The target, a response regulator from Rhizobium (possibly just one domain of it), had this sequence: MAEAPASETILLVDAAPLQCSTVGQYLRDCGYRVIEATAAAEAITALSHQDIEILVADIALRDESGFQLSAKARKFGLSLRSW

The starting design, a 64-residue minibinder, had this one: PLSEKDLAKRLIIVRRGRAYVARVYKSLEARLFDADTGRELRNADYVPVDINGIPELVPRPRPR

Here is the predicted structure of the unmutated complex.
């Protein structure tokens, strides 16, 4: 079994898919694992199914504000790692 | 001085139970705020953000 990388996982939520893909690739090149979502509902599904350390979300999302999404993410208990 | 009309994007960043707002301007300048207090993080105290290629400027705040 391949060892798990020590890198943090970023959930990137942006309604502009082209910019989301570009930023996501940059973050992957920096060593992050990146999960992309284009709507808050999609992001919430990802938070429910995966260990995510960092949420980065556009506040102006189509289906709800990034503030609302961030509050839900904090309830999912985004992992407090060794810090 | 930066104004609302120069604002390109607002991002919320959640890490380690803390939430921050990054206000990114059309000039690509960014200002970082604590999402709970609304206080701007300045003087080398704010959390590094590696989004859109903006360089990390400071480490996280030190314990008091």
């Amino acid at each position: 079994m391949a060892e798990a990388p020590a890198s943090e996982t970023i959930l990137l939520v942006d309604a502009a898919p082209l910019q989301c893909s570009t930023v996501g690739q940059y973050l992957r090149d920096c060593g992050y694992r990146v999960i992309e979502a284009t709507a808050a509902a999609e992001a919430i599904t990802a938070l429910s199914h995966q260990d995510i350390e960092i949420l980065v979300a556009d506040i102006a999302l189509r289906d709800e504000s990034g503030f609302q999404l961030s509050a839900k993410a904090r309830k999912f208990g985004l992992s407090l790692r060794s810090w | 001085p930066l104004s609302e009309k120069d604002l390109a994007k607002r991002l919320i960043i959640v890490r380690r139970g803390r939430a921050y707002v990054a206000r990114v301007y059309k000039s690509l300048e960014a200002r970082l705020f604590d999402a709970d207090t609304g206080r701007e993080l300045r003087n080398a105290d704010y959390v590094p953000v590696d989004i859109n290629g903006i360089p990390e400027l400071v480490p996280r705040p030190r314990p008091r």

The site centered on target residues Leu55 to Ile59, which paired through backbone hydrogen bonds with the binder's first strand at Arg10, Ile12 and Val14. Binder side chains also lay against the target's helical residues Phe67, Ser70 and Arg74. Salt bridges joined binder Lys9 to target Asp14 and Asp58, binder Arg15 to target Glu8, and binder Asp36 to target Arg74.

All structures and outcomes here were computed predictions, untested by experiment. Each step was made on the best design so far, called the baseline, and its replacements were carried forward only if they improved on it.

## Step 1: R10P and L11M

In the binder's first strand, Arg10 shared a backbone hydrogen bond with target Ile59, and Leu11 rested on target Asp58. With R10P and L11M, predicted binding was looser than the baseline's. Pro10 still touched Ile59 but lacked the hydrogen bond, and Met11 only grazed the target. Proline has no amide hydrogen to donate, so it probably disturbed the strand pairing, though its effect was not isolated.

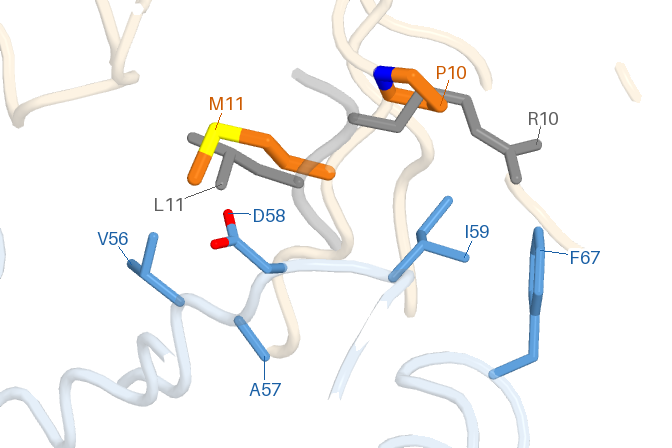
R10P and L11M near target Val56 to Ile59, with old side chains gray, new ones orange and target residues blue. Each close-up shows one of several predicted models, with close polar atoms joined by dashes; the text follows the consensus of the predictions, so the two can differ.

## Step 2: I12N

Binder Ile12 paired with the backbone of target Ala57 and nestled among Ile59, Gly66, Phe67 and Ser70. I12N was predicted to make the binder far inferior to the baseline. No reliable bound arrangement emerged. Asparagine's polar amide was probably a poor fit for this largely nonpolar pocket.

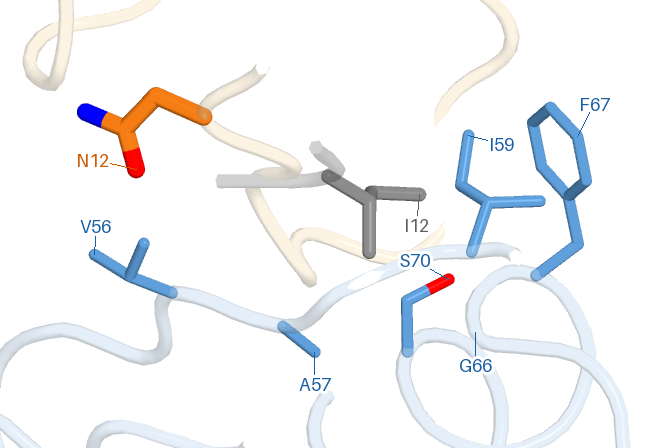
I12N laid onto the earlier pose, among target Ala57, Ile59, Phe67 and Ser70.

## Step 3: E56Y

Glu56, in the binder's fifth strand, had no stable contact with the target. The E56Y mutant was expected to bind more avidly, and it became the baseline. Tyr56 lay against target Leu12 and Val23 and hydrogen-bonded to Asp14. Its ring probably covered nonpolar surface while its hydroxyl suited an acid that glutamate would tend to repel.

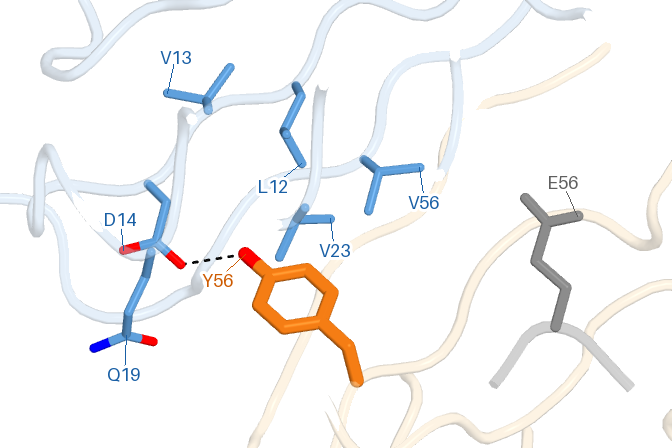
E56Y near target Leu12, Asp14 and Val23, with the old binder laid onto the new pose.

## Step 4: R10K and E40R

Binder Arg10 paired with target Ile59, while Glu40, in a binder loop, had no regular target partner. With R10K and E40R, modelled binding was about the same as the baseline's. Lys10 preserved the pairing and Arg40 found no partner, while binder Ile12 traded packing on target Ile59 for Ala57. A backbone bond can form with either basic residue, which probably explained the tolerance.

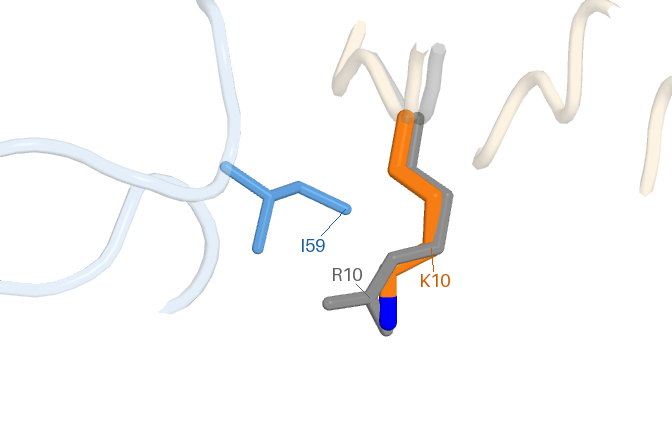
R10K beside target Ile59.

## Step 5: R16Y and R60Y

Both arginines sat in binder loops, Arg16 brushing target Glu53 and Arg60 hydrogen-bonding through its backbone to target Tyr32. R16Y and R60Y left predicted binding on par with the baseline. Tyr16 stayed peripheral and Tyr60 kept the bond, suggesting that neither charge was essential. New contacts from binder Asn52 to target Thr22 and binder Arg62 to target Cys30 brought no evident benefit.

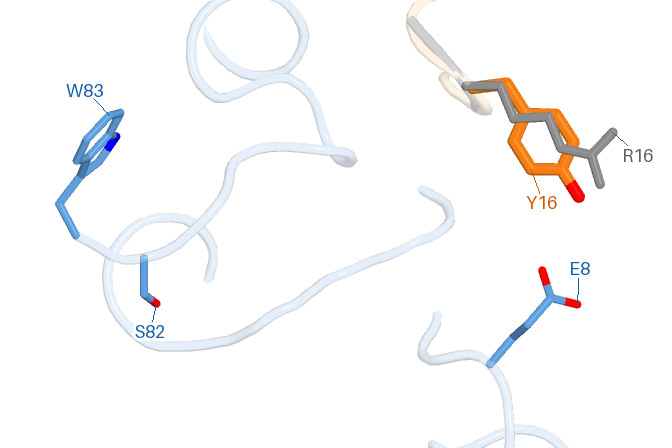
R16Y near target Glu8, Ser82 and Trp83.

## Step 6: D36F and V49Q

Binder loop residue Asp36 formed a salt bridge with target Arg74, and Val49, in the fourth strand, touched target Tyr26. The double mutant was expected to bind much as the baseline did. Gln49 still met Tyr26, but Arg74 lost both the bridge and its contact with binder Ala19, and binder Pro61 left target Cys30. Added packing by binder Asn52 and Ile54 around target Thr22 may have compensated.

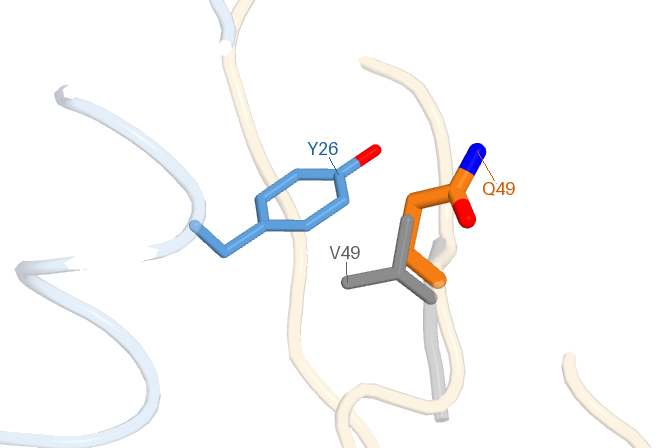
V49Q beside target Tyr26.

## Step 7: R18H and P59S

Arg18, in the binder's second strand, skimmed target Arg74, while Pro59, in the fifth, sat against target Ile10, Tyr32 and Ile54. With R18H and P59S, computed binding was looser than the baseline's. His18 had no lasting contact, Ser59 only brushed Tyr32, and binder Arg60 and Pro61 lost their holds on target Tyr32 and Cys30. Losing proline's nonpolar packing was a plausible cause, although the replacements were not separated.

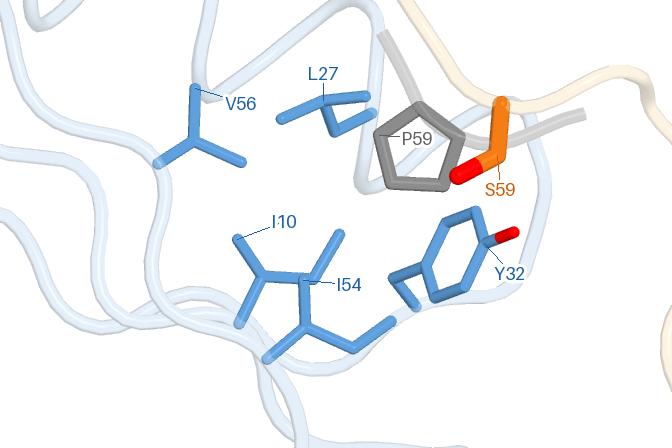
P59S near target Ile10, Tyr32 and Ile54.

## Step 8: Y56R

Binder Tyr56 covered target Leu12 and Val23 and hydrogen-bonded to Asp14. Y56R was predicted to make the binder inferior to the baseline. Arg56 formed a salt bridge with Asp14, hydrogen-bonded to target Gln19 and retained Val23, but lost Leu12. Charged groups are costly to strip of water, so the new polar bonds probably could not repay the loss of the ring.

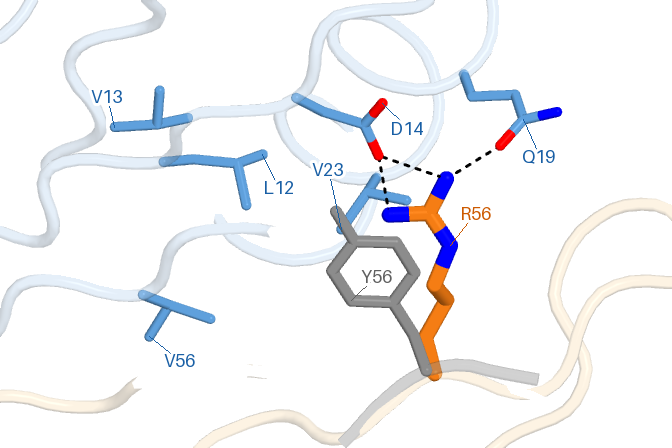
Y56R among target Leu12, Asp14, Gln19 and Val23.

## Step 9: R16V

Arg16, in the loop after the binder's first strand, made only glancing contact with target Glu53. The R16V mutant was expected to bind far less avidly than the baseline. It could not be placed reliably on the target, and the old contact did not explain so large a loss. Since tyrosine had been tolerated, valine's branching next to the backbone may have disfavored the loop's shape.

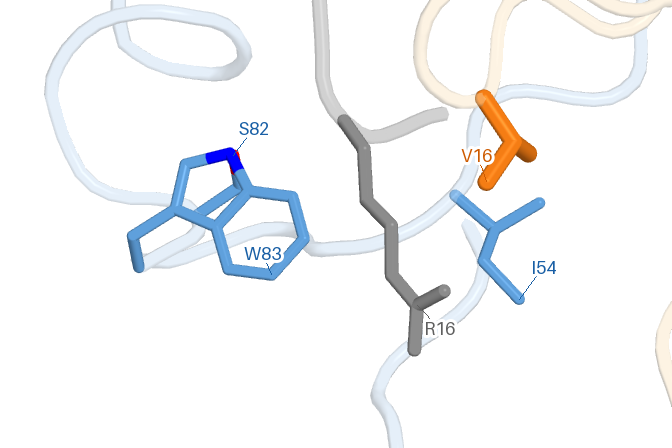
R16V laid onto the earlier pose, near target Ile54, Ser82 and Trp83.

## Step 10: L11I and I12W

Binder Leu11 lightly touched target Val56 to Ile59, while Ile12 occupied the pocket beside target Phe67. With L11I and I12W, predicted binding was weaker than the baseline's. Ile11 remained marginal. Trp12 kept the backbone bond and reached target Leu55, Leu69, Leu78 and Leu80, but left Gly66 and Phe67. Binder Val14, Gly17 and Val21 each lost a contact with the target's helical face, suggesting that the bulky ring displaced its neighbors, though L11I may have contributed.

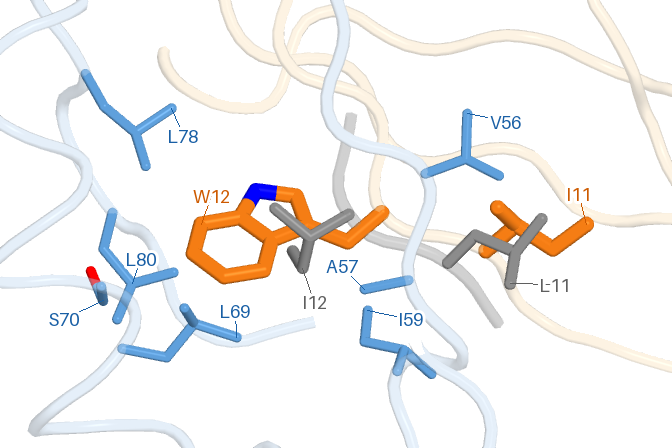
L11I and I12W near target Ala57, Ile59, Leu69, Leu78 and Leu80.

## Step 11: R10K

Binder Arg10, the backbone partner of target Ile59, was now replaced alone. R10K left the binder's predicted affinity level with the baseline's. Lys10 retained both the hydrogen bond and the packing, supporting the inference that arginine's particular head group mattered little here.

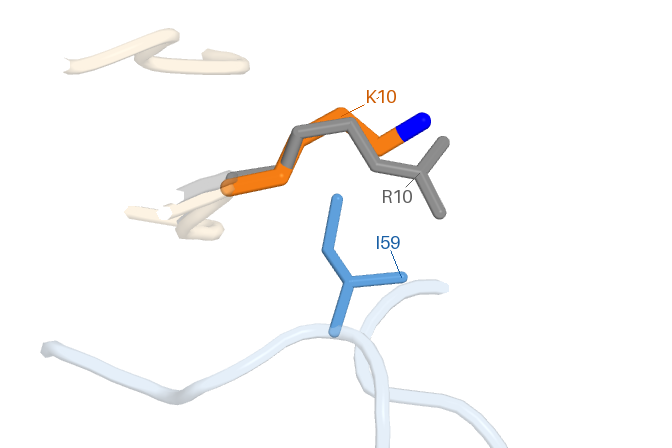
R10K next to target Ile59.

## Step 12: V14I and P59W

Binder Val14 paired with target Leu55 and touched Ser70 and Leu78, while binder Pro59 met target Ile10, Tyr32 and Ile54. The double mutant was expected to bind less avidly than the baseline. Ile14 exchanged Leu78 for target Arg74, and Trp59 added target Val56 and a hydrogen bond to Tyr32. However, binder Gly17 and Arg60 lost their backbone bonds to the target, and Val21 left target Phe67. Either larger side chain may have crowded an already close fit.

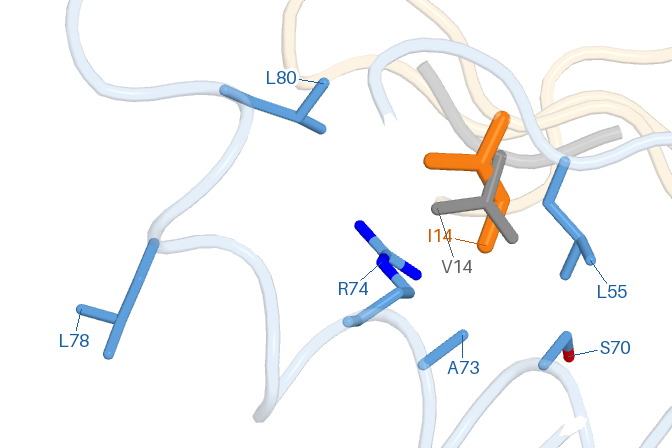
V14I among target Leu55, Ser70, Arg74 and Leu78.

## Step 13: I54V and Y56K

In the binder's fifth strand, Ile54 touched target Gln19, and Tyr56 engaged target Leu12, Asp14 and Val23. With I54V and Y56K, modelled binding was looser than the baseline's. Val54 kept Gln19. Lys56 bridged to target Asp14 and Asp58 but lost Leu12, while binder Lys9 lost its bonds to Asp14 and Gln19. The new lysine probably competed with Lys9 and, like arginine, failed to replace the ring's packing.

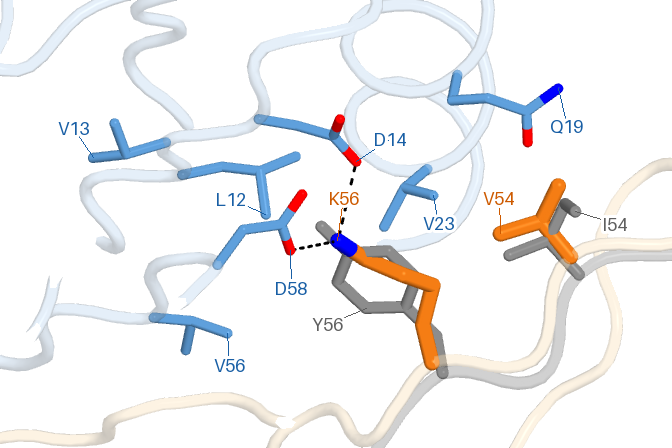
I54V and Y56K near target Leu12, Asp14, Gln19, Val23 and Asp58.

## Step 14: I12T and I54V

Binder Ile12 sat among target Ile59, Gly66, Phe67 and Ser70, and binder Ile54 touched target Gln19. I12T and I54V were predicted to leave the binder on par with the baseline. Thr12 kept the backbone bond and most of the packing, losing Phe67 but adding target Ala57, and Val54 still met Gln19. Threonine shares isoleucine's beta-branched, strand-favoring shape, which may explain why it was tolerated where asparagine was not.

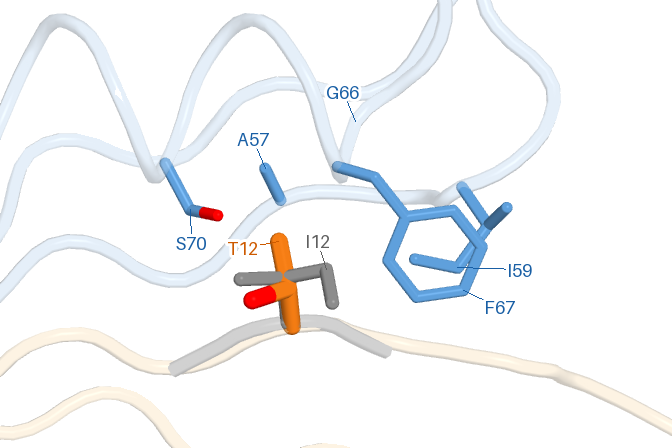
I12T among target Ala57, Ile59, Gly66, Phe67 and Ser70.

## Step 15: P61E

Pro61, in the binder's tail, rested on target Cys30. The P61E mutant was expected to bind about as well as the baseline. Glu61 only grazed target Cys30 and Tyr32, and binder Arg60 lost its bond to Tyr32. Extra packing by binder Ile54 and Tyr56 may have offset those losses.

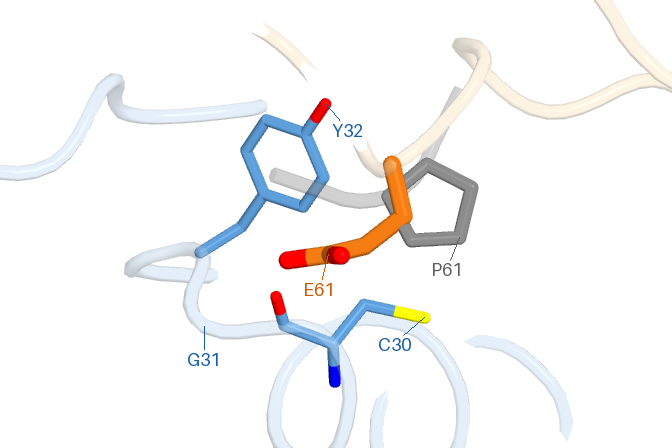
P61E beside target Cys30, Gly31 and Tyr32.

## Step 16: L11Y and R60A

Binder Leu11 skimmed target Val56 to Ile59, and the backbone of binder Arg60 bonded to target Tyr32. With L11Y and R60A, computed binding was far looser than the baseline's. Tyr11 lay against target Asp58, Ala60 kept the backbone bond, and binder Lys9 lost its hydrogen bond to target Gln19. These modest changes did not explain the large drop, and neither replacement could be singled out.

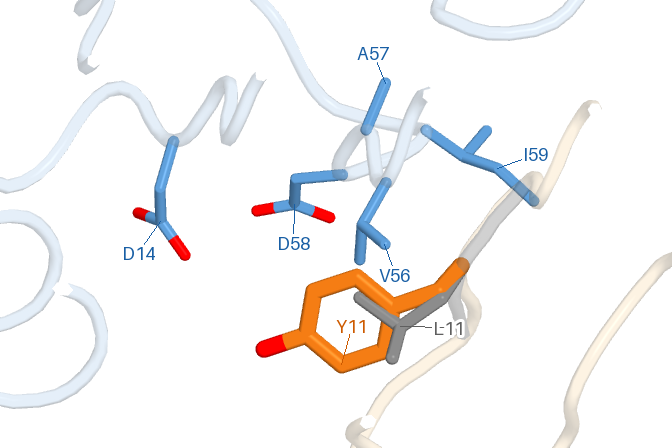
L11Y near target Asp14 and Val56 to Ile59.

## Step 17: R16W

Binder Arg16 lay at the rim, just reaching target Glu53. R16W left predicted binding comparable to the baseline's. Trp16 made only light contact with target Glu53 and Leu78. With tryptophan and tyrosine both tolerated, valine's failure seemed more a matter of shape than of lost charge.

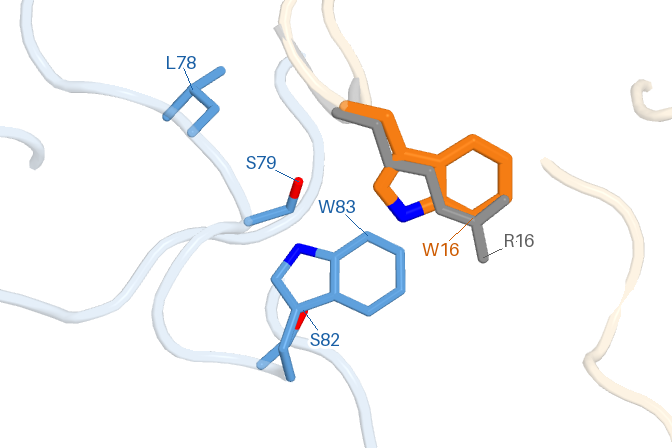
R16W near target Leu78, Ser79, Ser82 and Trp83.

## Step 18: V21Y and N43L

Val21, in the binder's second strand, touched target Phe67, whereas loop residue Asn43 had no consistent target contact. The double mutant was expected to bind more avidly, and it became the baseline. Tyr21 spanned target Ile59 and Phe67, while Leu43 found no partner. Binder Ile13 also gained packing on target Val56, and binder Ile54 on target Thr22 and Val23. Broader nonpolar coverage by the ring was a plausible reason, but neither replacement was tried alone.

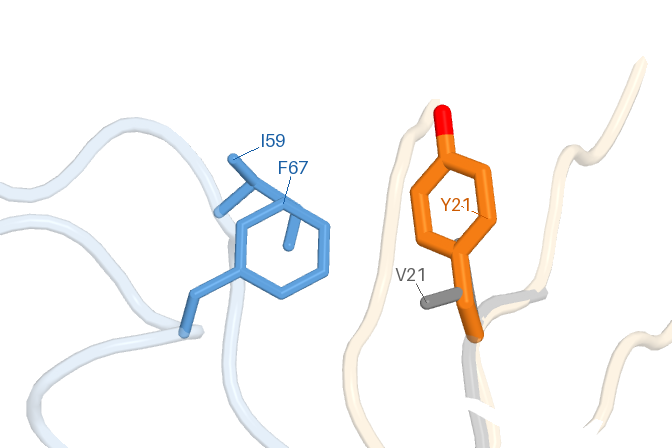
V21Y beside target Ile59 and Phe67.

## Step 19: R62Y

Arg62, in the binder's tail, scarcely reached target Ala6. With R62Y, predicted binding was essentially indistinguishable from the new baseline's. Tyr62 lay across target Ala6, Ser7, Glu8, Gly31 and Tyr32 and hydrogen-bonded to the backbones of Ala6 and Cys30. The added contacts did not explain the flat result, though ordering flexible segments may have cost as much as it gained.

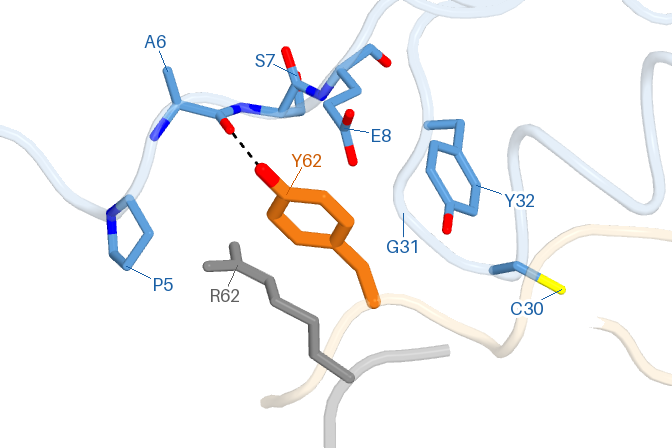
R62Y near target Ala6, Ser7, Glu8, Cys30 and Tyr32.

## The resulting design

The best design carried E56Y, V21Y and N43L. It had a confidently modelled interface and was predicted to bind far better than the start.

Its sequence was: PLSEKDLAKRLIIVRRGRAYYARVYKSLEARLFDADTGRELRLADYVPVDINGIPYLVPRPRPR

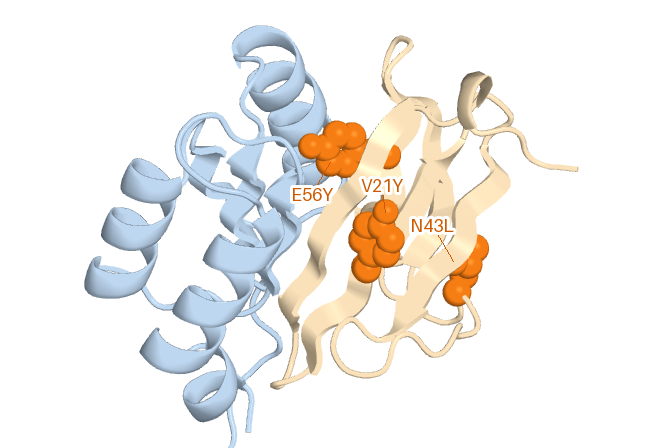
The whole final complex, with the target pale blue, the binder pale orange and side chains that differ from the start as orange spheres.

## What the predictions favored

The predictions favored a binder strand paired with target Leu55, Ala57 and Ile59 through positions 14, 12 and 10. Position 10 accepted arginine or lysine, position 12 suited a compact beta-branched residue, and position 14 kept valine. Binder Lys9 and Arg15 supplied positive charges for the neighboring target acids.

Around that strand, the favored design covered nonpolar patches. The clearest case was binder Tyr56, with a ring for target Leu12 and Val23 and a hydroxyl for Asp14. Paired replacements also suggested tyrosine at binder position 21, over target Ile59 and Phe67, and proline at 59, against target Ile10, Tyr32 and Ile54.

In the binder, the predictions argued against asparagine at 12, valine at 16 and a charged residue at 56. Less certainly, because the replacements came in pairs, they disfavored proline at 10, extra bulk at 12 or 14, serine or tryptophan at 59, and L11Y with R60A. Added contacts at the tail brought no predicted gain, and larger side chains fared poorly when their neighbors lost existing bonds.